Scientist: The target is a hydrolase from Lentisphaerae bacterium ADurb.Bin242: MIIAVDFDNTIARTTFPEIHDEIAGAVAALSRFQNAGHTVILWTCREGKCLDEAILWLAGRGFTPDCVNCNSEKQIAEWGTDPRKIGADVYIDDRNALCEINWKRIEEFVNRKAVVSNE

The starting binder is a 118-residue nanobody: EVQLVESGGGLVQAGGSLRLSCAASGSTLSAYLMRWYRQAPGKQRELVASIFSSGLAAYVDSVKGRFTISRDNAENTLYLQMNSLKPEDTAVYYCWDRGIGYGYEQYWGQGTQVTVSS

Backbone model:
């Protein structure tokens, strides 16, 4: 599956541009998603040095995204366009209407959805 | 199809250095994202370093300041310079290339053994 995830107040508590604590279990869950063969897109409003800082912060904790703020080149070629919306099977963001970020529950959801997809 | 071949592994004493190379055969290395991973016996494969198309190089904390990832586009080769090696760096090292596509076209090397004696 393809998983799009925000950084600020989704993976880490932040006061933009400053990065504070990791939200409990975020990096470990994202690493397990990659190990399970999922594609993880970082979908963030961060740009330039602020974005690089977030990527370096993630890498230090053992995770780097597969794509940053972009659709895959194959998908763009198939569509004939690159829309502003990132195409994903799952969207993880602290601003989702019915969601409080809880990485244990998020991982349980992704794992259940992945079992259905593998069939 | 991209086939990746690692080289440069071997036996080295603690504090020593090695330079790993990864070359693509039959195609060009991806411009998007490349990584080094490692796997010690009985452990899961773990990220070591990543290099993005922008040239940004990123490292896990355990290797920061000791390892340097780099790419030579003219030689179509990915490198990992490993300095101040420790016994805990002992593993099979794999290069990884994100292929062109939705991330389902990932390419792995076969691995090169690095053994660091105390």
């Amino acid at each position: 599956m393809i998983i799009a995830v925000d950084f600020d107040n989704t993976i880490a508590r932040t006061t933009f541009p400053e990065i504070h604590d990791e939200i409990a279990g975020a990096v470990a869950a994202l690493s397990r998603f990659q190990n399970a063969g999922h594609t993880v897109i970082l979908w963030t409003c961060r740009e330039g040095k602020c974005l690089d800082e977030a990527i370096l912060w993630l890498a230090g904790r053992g995770f780097t995204p597969d794509c940053v703020n972009c659709n895959s080149e194959k998908q763009i070629a198939e569509w004939g366009t690159d829309p502003r919306k990132i195409g994903a099977d799952v969207y993880i963001d602290d601003r989702n209407a019915l969601c409080e970020i809880n990485w244990k529950r998020i991982e349980e959801f992704v794992n259940r959805k992945a079992v259905v997809s593998n069939e | 199809e991209v086939q990746l071949v690692e080289s440069g592994g071997g036996l080295v004493q603690a504090g020593g250095s090695l330079r790993l190379s990864c070359a693509a055969s039959g195609s060009t290395l991806s411009a998007y994202l490349m990584r080094w991973y490692r796997q010690a016996p009985g452990k899961q494969r773990e990220l070591v370093a990543s290099i993005f198309s922008s040239g940004l190089a990123a490292y896990v904390d355990s290797v920061k300041g000791r390892f340097t990832i780099s790419r030579d586009n003219a030689e179509n080769t990915l490198y990992l310079q490993m300095n101040s090696l420790k016994p805990e760096d002992t593993a099979v090292y794999y290069c990884w290339d994100r292929g062109i596509g939705y991330g389902y076209e990932q390419y792995w090397g076969q691995g090169t053994q690095v053994t660091v004696s105390s």

Where do they meet?

Colleague: Every structure and outcome here is computed, not measured. Numbering runs sequentially along each chain, without an antibody scheme. The site centres on the target's loop from Gly62 to Cys67, flanked by helical residues including Ile55, Leu56, Glu73 and Lys74. The binder's CDR1 meets that loop, CDR2 spans the loop and the Ile55 helix, and CDR3 reaches the target's Ile2, Asp66 and Glu73. Framework residues add contacts around the target's Gly60 to Thr64.

Scientist: Is a candidate with the binder mutation S50D an improvement or a regression over the starting design?

Colleague: A large predicted regression. Ser50 in CDR2 hydrogen-bonds to the target's Thr64 and rests against it. With aspartate, no reliable binding arrangement emerges, perhaps because a negative charge is costly to shield from water there. The starting design remains the incumbent, meaning the best so far.

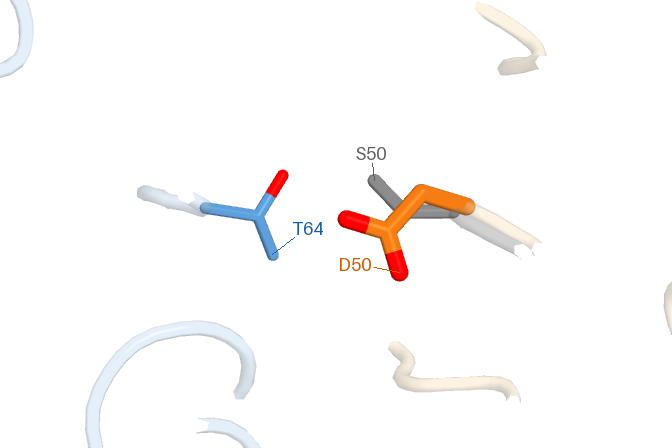
S50D is overlaid on the earlier pose beside the target's Thr64, with the old side chain gray, the new one orange and target residues blue. In every panel, a dashed line is a polar contact in that particular model; the text goes by what most predictions agree on, which may be fewer bonds.

Scientist: Would Y102F count as an affinity-maturing mutation?

Colleague: No, predicted affinity stays about flat. Tyr102 in CDR3 only grazes the target's Lys74. Phenylalanine, lacking the hydroxyl, makes a backbone-to-backbone hydrogen bond with that lysine and leans on the target's Ala77. These contacts bring no clear advantage, so tyrosine stays.

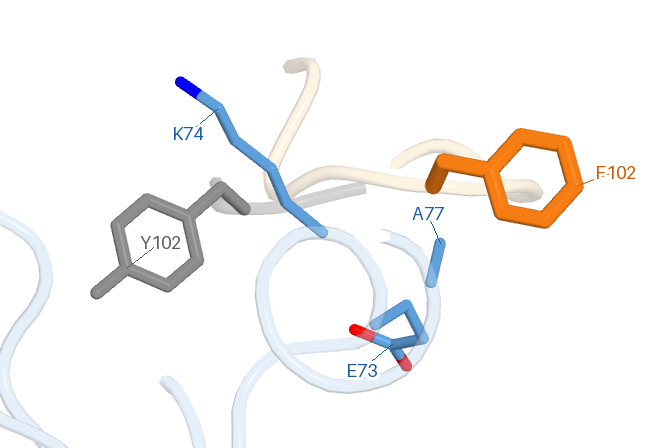
Y102F is shown with the target's Glu73, Lys74 and Ala77.

Scientist: Do Y32D, F52P, G101N and G103S together push affinity up or down?

Colleague: Far down, in the prediction. In the incumbent, CDR1's Tyr32 lies against the target's Glu73, CDR2's Phe52 covers the target's Ile55 and Thr64, and both CDR3 glycines make only slight contact. The candidate has no dependable pose. Losing two aromatic rings or constraining the backbone with proline could be responsible, but the effects cannot be separated.

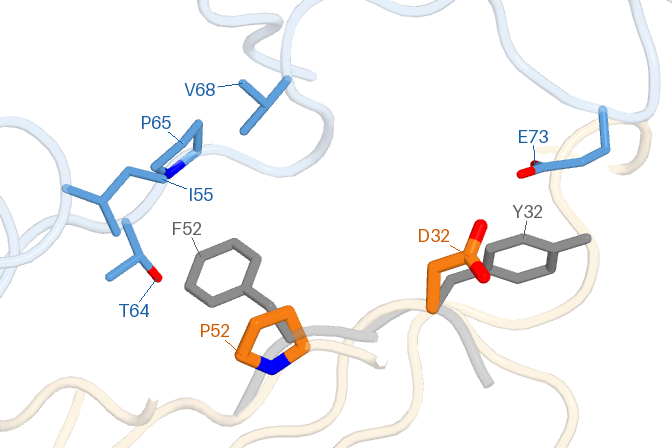
F52P and Y32D are overlaid near the target's Ile55, Thr64, Pro65 and Glu73.

Scientist: Is the combination of Y32V, A58V, Y59R and E105Y an improvement or a regression?

Colleague: A severe regression in modelled binding. It removes the binder ring beside the target's Glu73 and replaces CDR2's Tyr59, whose backbone bonds to the target's Gly60. The binder's Ala58 has only glancing contacts, and its Glu105, in CDR3, has no steady partner. Arginine could in principle keep a backbone bond, and without a credible complex the cause stays open.

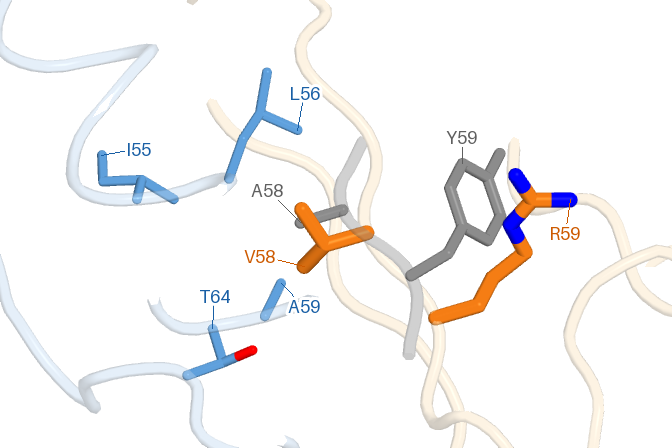
A58V and Y59R appear with the target's Ile55, Leu56, Ala59 and Thr64.

Scientist: Would A58H, Y59L, R98Y and Y102I mature affinity?

Colleague: No, they sharply erode predicted affinity, leaving the binder's placement uncertain. Arg98 in CDR3 hydrogen-bonds to the backbone of the target's Asp66 and forms a salt bridge with its Glu73. Tyrosine cannot supply that positive charge. This is a plausible cost, though the other three mutations may matter too.

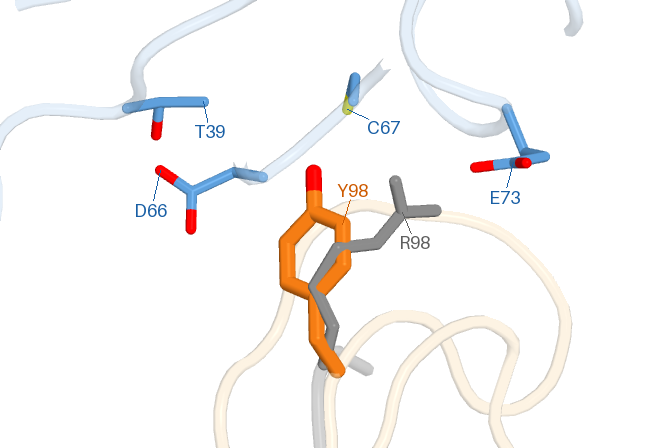
R98Y is overlaid near the target's Thr39, Asp66, Cys67 and Glu73.

Scientist: Which way does A57I move affinity?

Colleague: Up, according to the prediction, and this candidate becomes the incumbent. Ala57 in CDR2 just brushes the target's Leu56, and isoleucine does the same, so direct contacts don't explain the gain. A beta-branched side chain may steady the local backbone, but that is an inference.

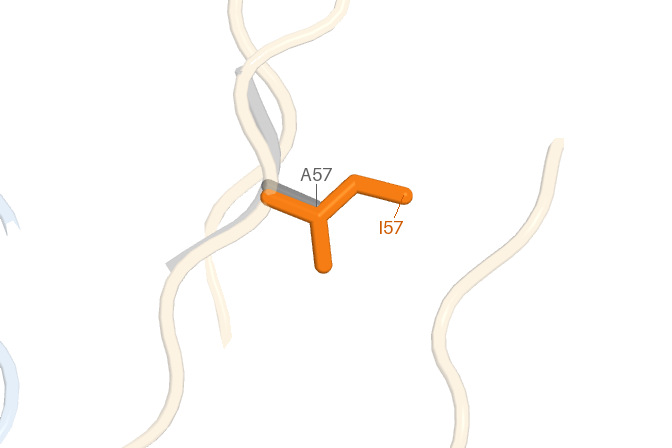
A57I is shown with no target residue close enough to draw.

Scientist: With Ile57 carried forward, are R35Y, G101F, Y102K and G103P an improvement or a regression?

Colleague: A large computed regression, with no trustworthy pose. Arg35 in CDR1 hydrogen-bonds to the target's Thr64 side chain and the backbone of its Thr64 and Pro65, while forming a salt bridge with its Asp66. Tyrosine is unlikely to reproduce that network. CDR3 also loses two flexible glycines and Tyr102, which in this incumbent rests on the target's Lys74 and Ala77, so no single cause is isolated.

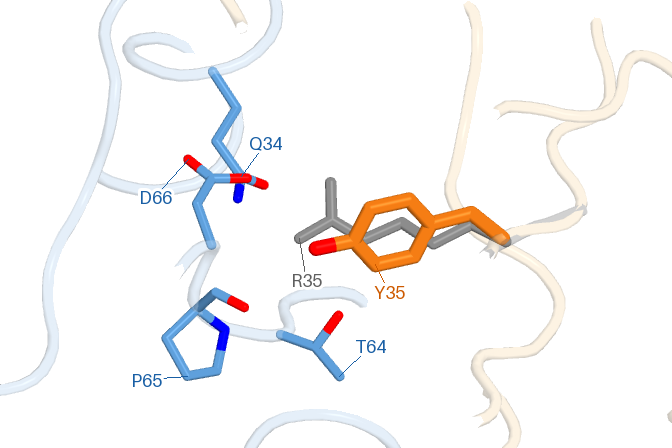
R35Y is overlaid beside the target's Gln34, Thr64, Pro65 and Asp66.

Scientist: Would R35H alone be affinity-maturing?

Colleague: No, expected affinity falls steeply, and no convincing complex forms. Histidine is shorter than arginine and mostly neutral. It probably can neither span the target's Thr64 and Pro65 carbonyls nor match the charge of its Asp66.

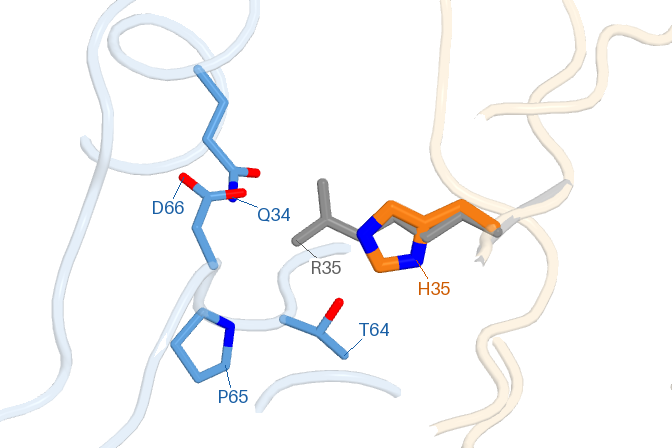
R35H is overlaid near the target's Gln34, Thr64, Pro65 and Asp66.

Scientist: Do S50T, F52M, R98M and Y104V send affinity up or down?

Colleague: Well down, as modelled. In this incumbent, CDR3's Tyr104 nestles against the target's Thr39, Cys67 and Ser72 and hydrogen-bonds to the backbone of its Asn71 and Ser72. Valine lacks that reach and the hydroxyl. The other mutations alter the binder's partners for the target's Ile55, Thr64 and Asp66. With no clear pose, any of these could contribute.

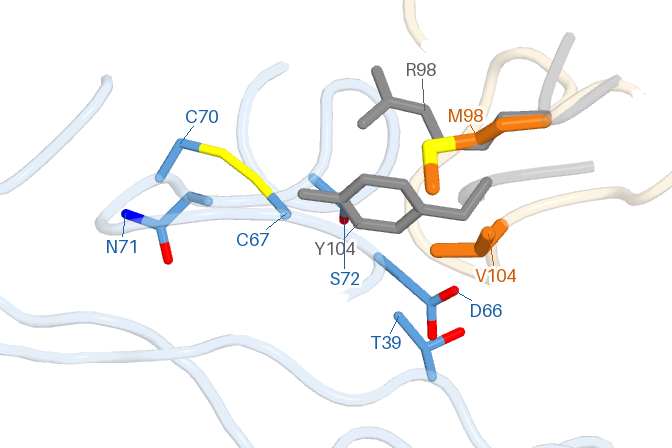
Y104V and R98M are overlaid among the target's Thr39, Asp66, Cys67, Asn71 and Ser72.

Scientist: Is S50N an improvement or a regression over the incumbent?

Colleague: A large regression in predicted binding. The binder's small Ser50 bonds to the target's Thr64, whereas asparagine yields no reliable arrangement. Since asparagine is neutral, charge cannot be the whole story at this position. Its larger amide may fit poorly among the present neighbours.

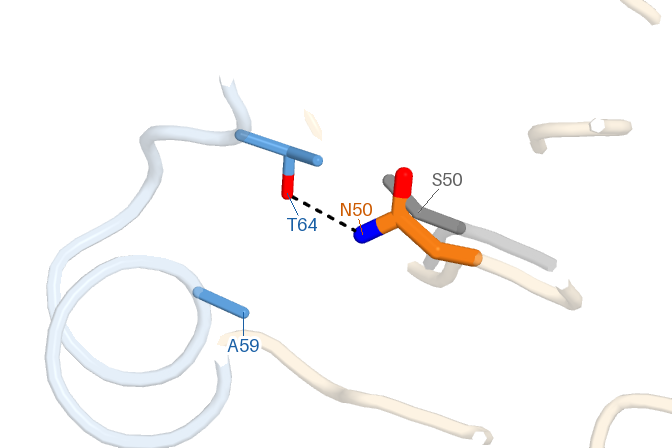
S50N appears beside the target's Ala59 and Thr64.

Scientist: Would R35G, S50F, Y59L and Y104T together mature affinity?

Colleague: No, computed affinity erodes badly, and the pose is unresolved. Glycine removes the arginine side chain that grips the target's central loop, phenylalanine puts bulk beside its Thr64, and threonine replaces the ring near its Ser72. Position 59, backbone partner of the target's Gly60, changes too. Several penalties may be adding up.

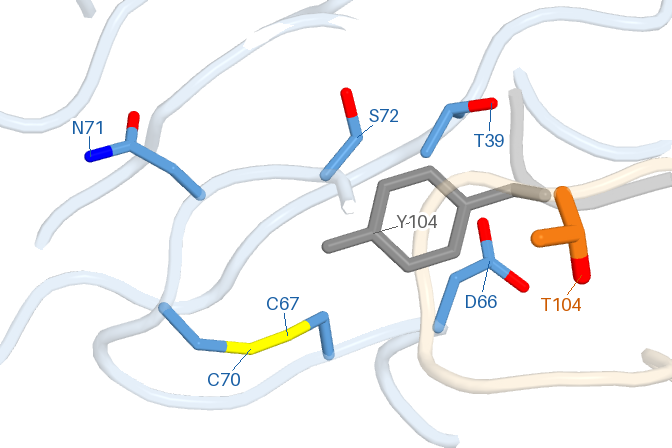
Y104T is overlaid near the target's Thr39, Cys67, Asn71 and Ser72.

Scientist: What is your view of R35S, up or down?

Colleague: Far down in predicted affinity, with no secure placement. Serine can hydrogen-bond, but it is short and uncharged. Together with the histidine result, this suggests that the target's Thr64, Pro65 and Asp66 call for arginine's reach, charge and multiple donors.

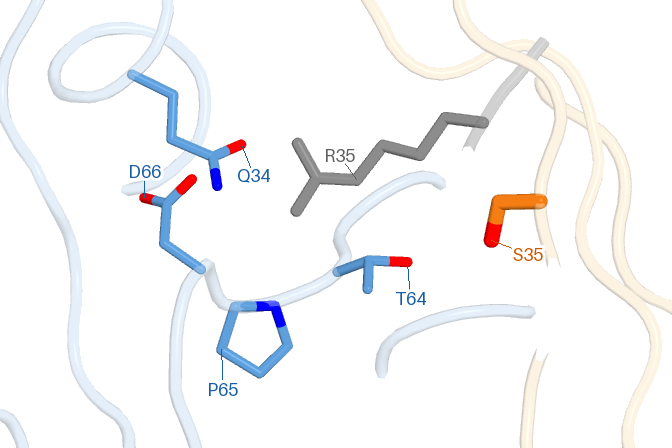
R35S is shown with the target's Gln34, Thr64, Pro65 and Asp66.

Scientist: Does a candidate with F52V, L56A, G103E and Y104F improve or regress?

Colleague: It regresses heavily in the prediction. In CDR2, Phe52 covers the target's Ile55 and Thr64, while the binder's Leu56 lies against the target's Asp52, Ile55 and Leu56. Both side chains shrink. CDR3 gains a charge and loses the hydroxyl that probably bonds to the target's backbone at Asn71 and Ser72. No dependable complex shows which matters most.

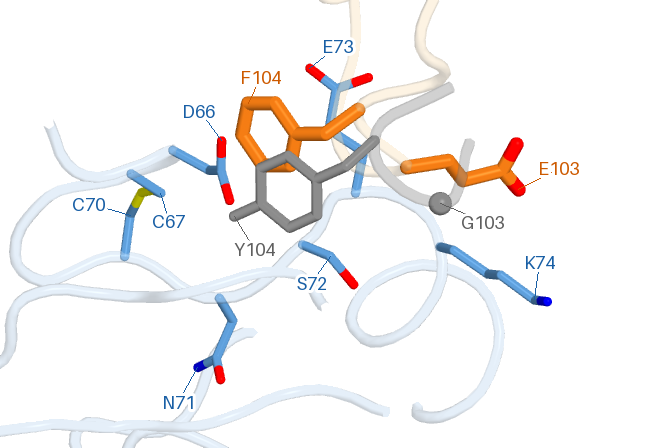
Y104F and G103E are overlaid near the target's Asp66, Cys67 and Cys70 through Lys74.

Scientist: Would Y102H be considered affinity-maturing?

Colleague: No, modelled affinity is roughly unchanged. The binder's Tyr102 rests on the target's Lys74 and Ala77, whereas histidine only skims its Glu73 and Lys74. That packing seems to contribute little in this incumbent, which is retained.

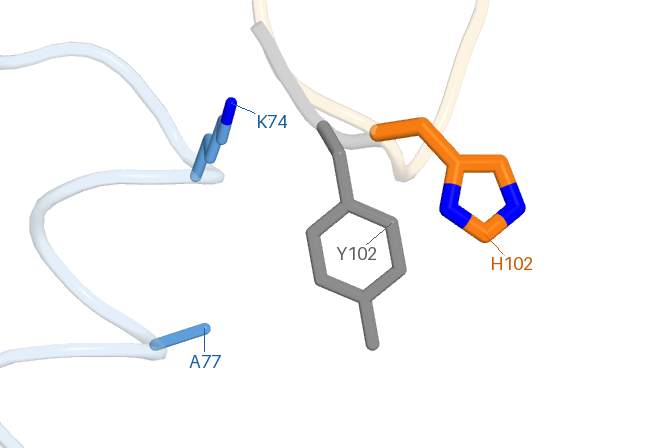
Y102H appears with the target's Lys74 and Ala77.

Scientist: Does L33K push affinity up or down?

Colleague: Sharply down, by prediction. Leu33 in CDR1 sits against the target's Asp66. Lysine might look like a natural partner for that acid, yet it gives no credible pose. Perhaps leucine's shape matters more, or another positive charge disturbs the binder's Arg35, which already pairs with that aspartate.

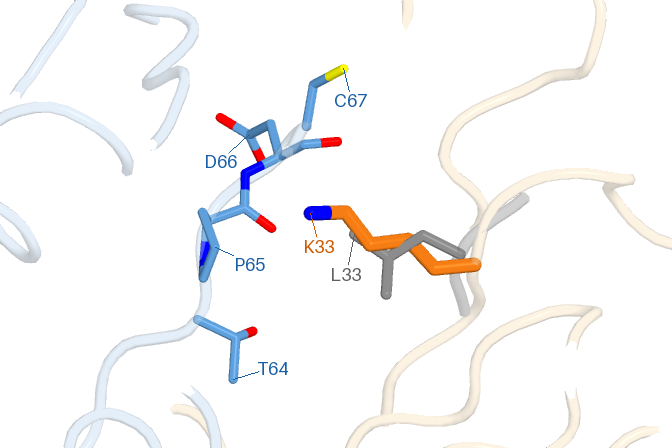
L33K is overlaid beside the target's Thr64, Pro65, Asp66 and Cys67.

Scientist: Is G101S an improvement or a regression?

Colleague: Neither; its predicted binding is on par. Glycine and serine at this CDR3 position both just graze the target's Glu73. The binder's Tyr102 gains contact with that glutamate, while its Tyr104 loses contact with the target's Thr39 and Cys67. The shifts may offset each other, and the mutation is not kept.

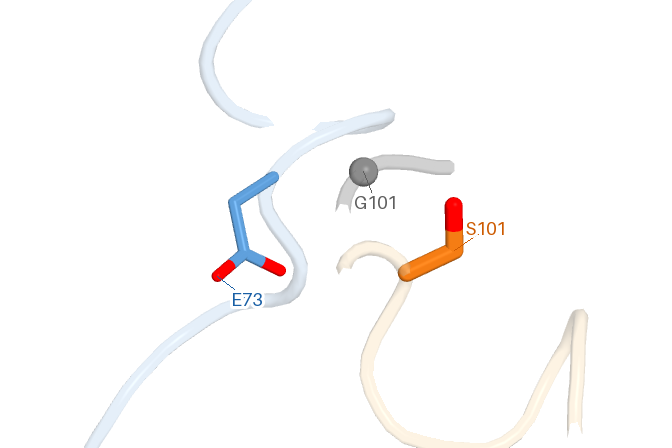
G101S is shown beside the target's Glu73.

Scientist: Would S50N, F52Y, I57V and G101D together mature affinity?

Colleague: Yes, they mature predicted affinity, and all four enter the new incumbent. In CDR2, Asn50 keeps serine's hydrogen bond and packing with the target's Thr64. The binder's Tyr52 trades packing against the target's Ile55 and Thr64 for a hydrogen bond to its Pro65 backbone, presumably through the added hydroxyl. Valine at 57, like isoleucine, hardly meets the target's Leu56. In CDR3, Asp101 replaces a glancing contact with packing and hydrogen bonds to the backbone of the target's Glu73 and Lys74.

Elsewhere, framework Arg45 gains a backbone hydrogen bond to the target's Asn35, and the binder's Tyr102 reaches the target's Ile2 and Thr39. The binder's Leu56 loses the target's Leu56, and its Tyr104 leaves the target's Thr39 and Cys67. No single mutation can take the credit. S50N alone fares far worse, so its companions apparently make it acceptable.

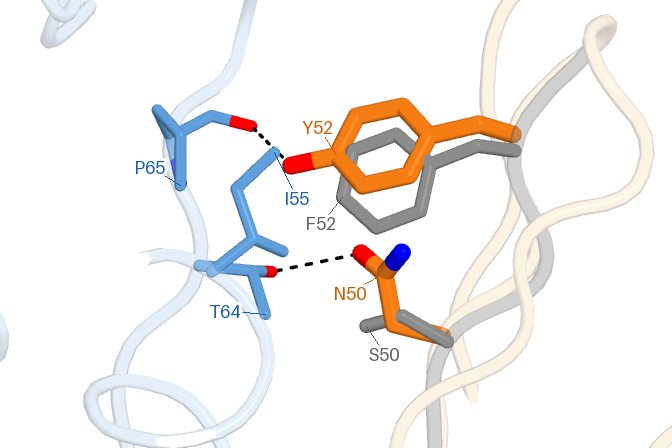
F52Y and S50N appear with the target's Ile55, Thr64 and Pro65.

Scientist: On that incumbent, does Y104E move affinity up or down?

Colleague: Far down, as computed. The binder's Tyr104 now lies against the target's Ser72 and Lys74, while glutamate finds no lasting partner. The neighbouring binder residue Gly103 also loses its backbone hydrogen bond to the target's Thr39, suggesting that the ring helps hold CDR3 in place. Tyrosine stays.

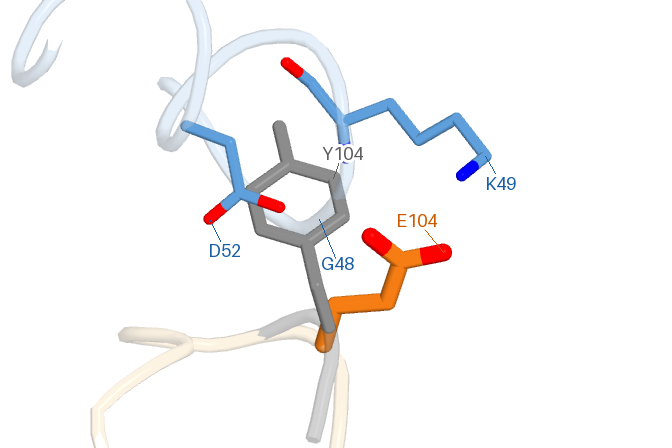
Y104E is shown in the candidate's pose with the target's Gly48, Lys49 and Asp52.

Scientist: Which design is best overall?

Colleague: The one carrying S50N, F52Y, A57V and G101D relative to the start. It is predicted to bind far better than the starting design, with a confidently modelled interface: EVQLVESGGGLVQAGGSLRLSCAASGSTLSAYLMRWYRQAPGKQRELVANIYSSGLVAYVDSVKGRFTISRDNAENTLYLQMNSLKPEDTAVYYCWDRGIDYGYEQYWGQGTQVTVSS

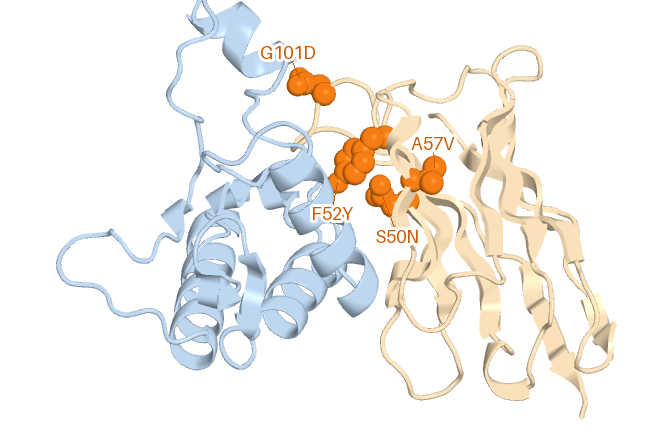
The whole complex shows the target in pale blue and the binder in pale orange, with side chains that differ from the start as orange spheres.

Scientist: What does this target want from a binder?

Colleague: The predictions favor hydrogen bonds to its exposed backbone, supported by packing. At the target's Thr64 to Asp66, that means binder Arg35 with Leu33 beside it, joined by Tyr52 and Arg98. Binder position 50 suits a neutral hydrogen-bonding residue: serine, or asparagine with its accompanying mutations.

On one flank, the binder's Leu47 and Leu56 supply nonpolar packing, its Tyr59 and Asp61 backbones bond to the target's Gly60, and a branched residue seems helpful at 57. On the other, CDR3's Asp101 engages the target's Glu73 and Lys74, while the binder's Gly103 and Tyr104 help seat the loop. The binder's Tyr102, tolerant of other rings earlier, ends up packed broadly from the target's Ile2 and Ile41 to its Cys70 and Ser72, so that tolerance may no longer hold.

The predictions argue against replacing the binder's Arg35, or introducing lysine at 33, aspartate at 50, asparagine at 50 on its own, or glutamate at 104.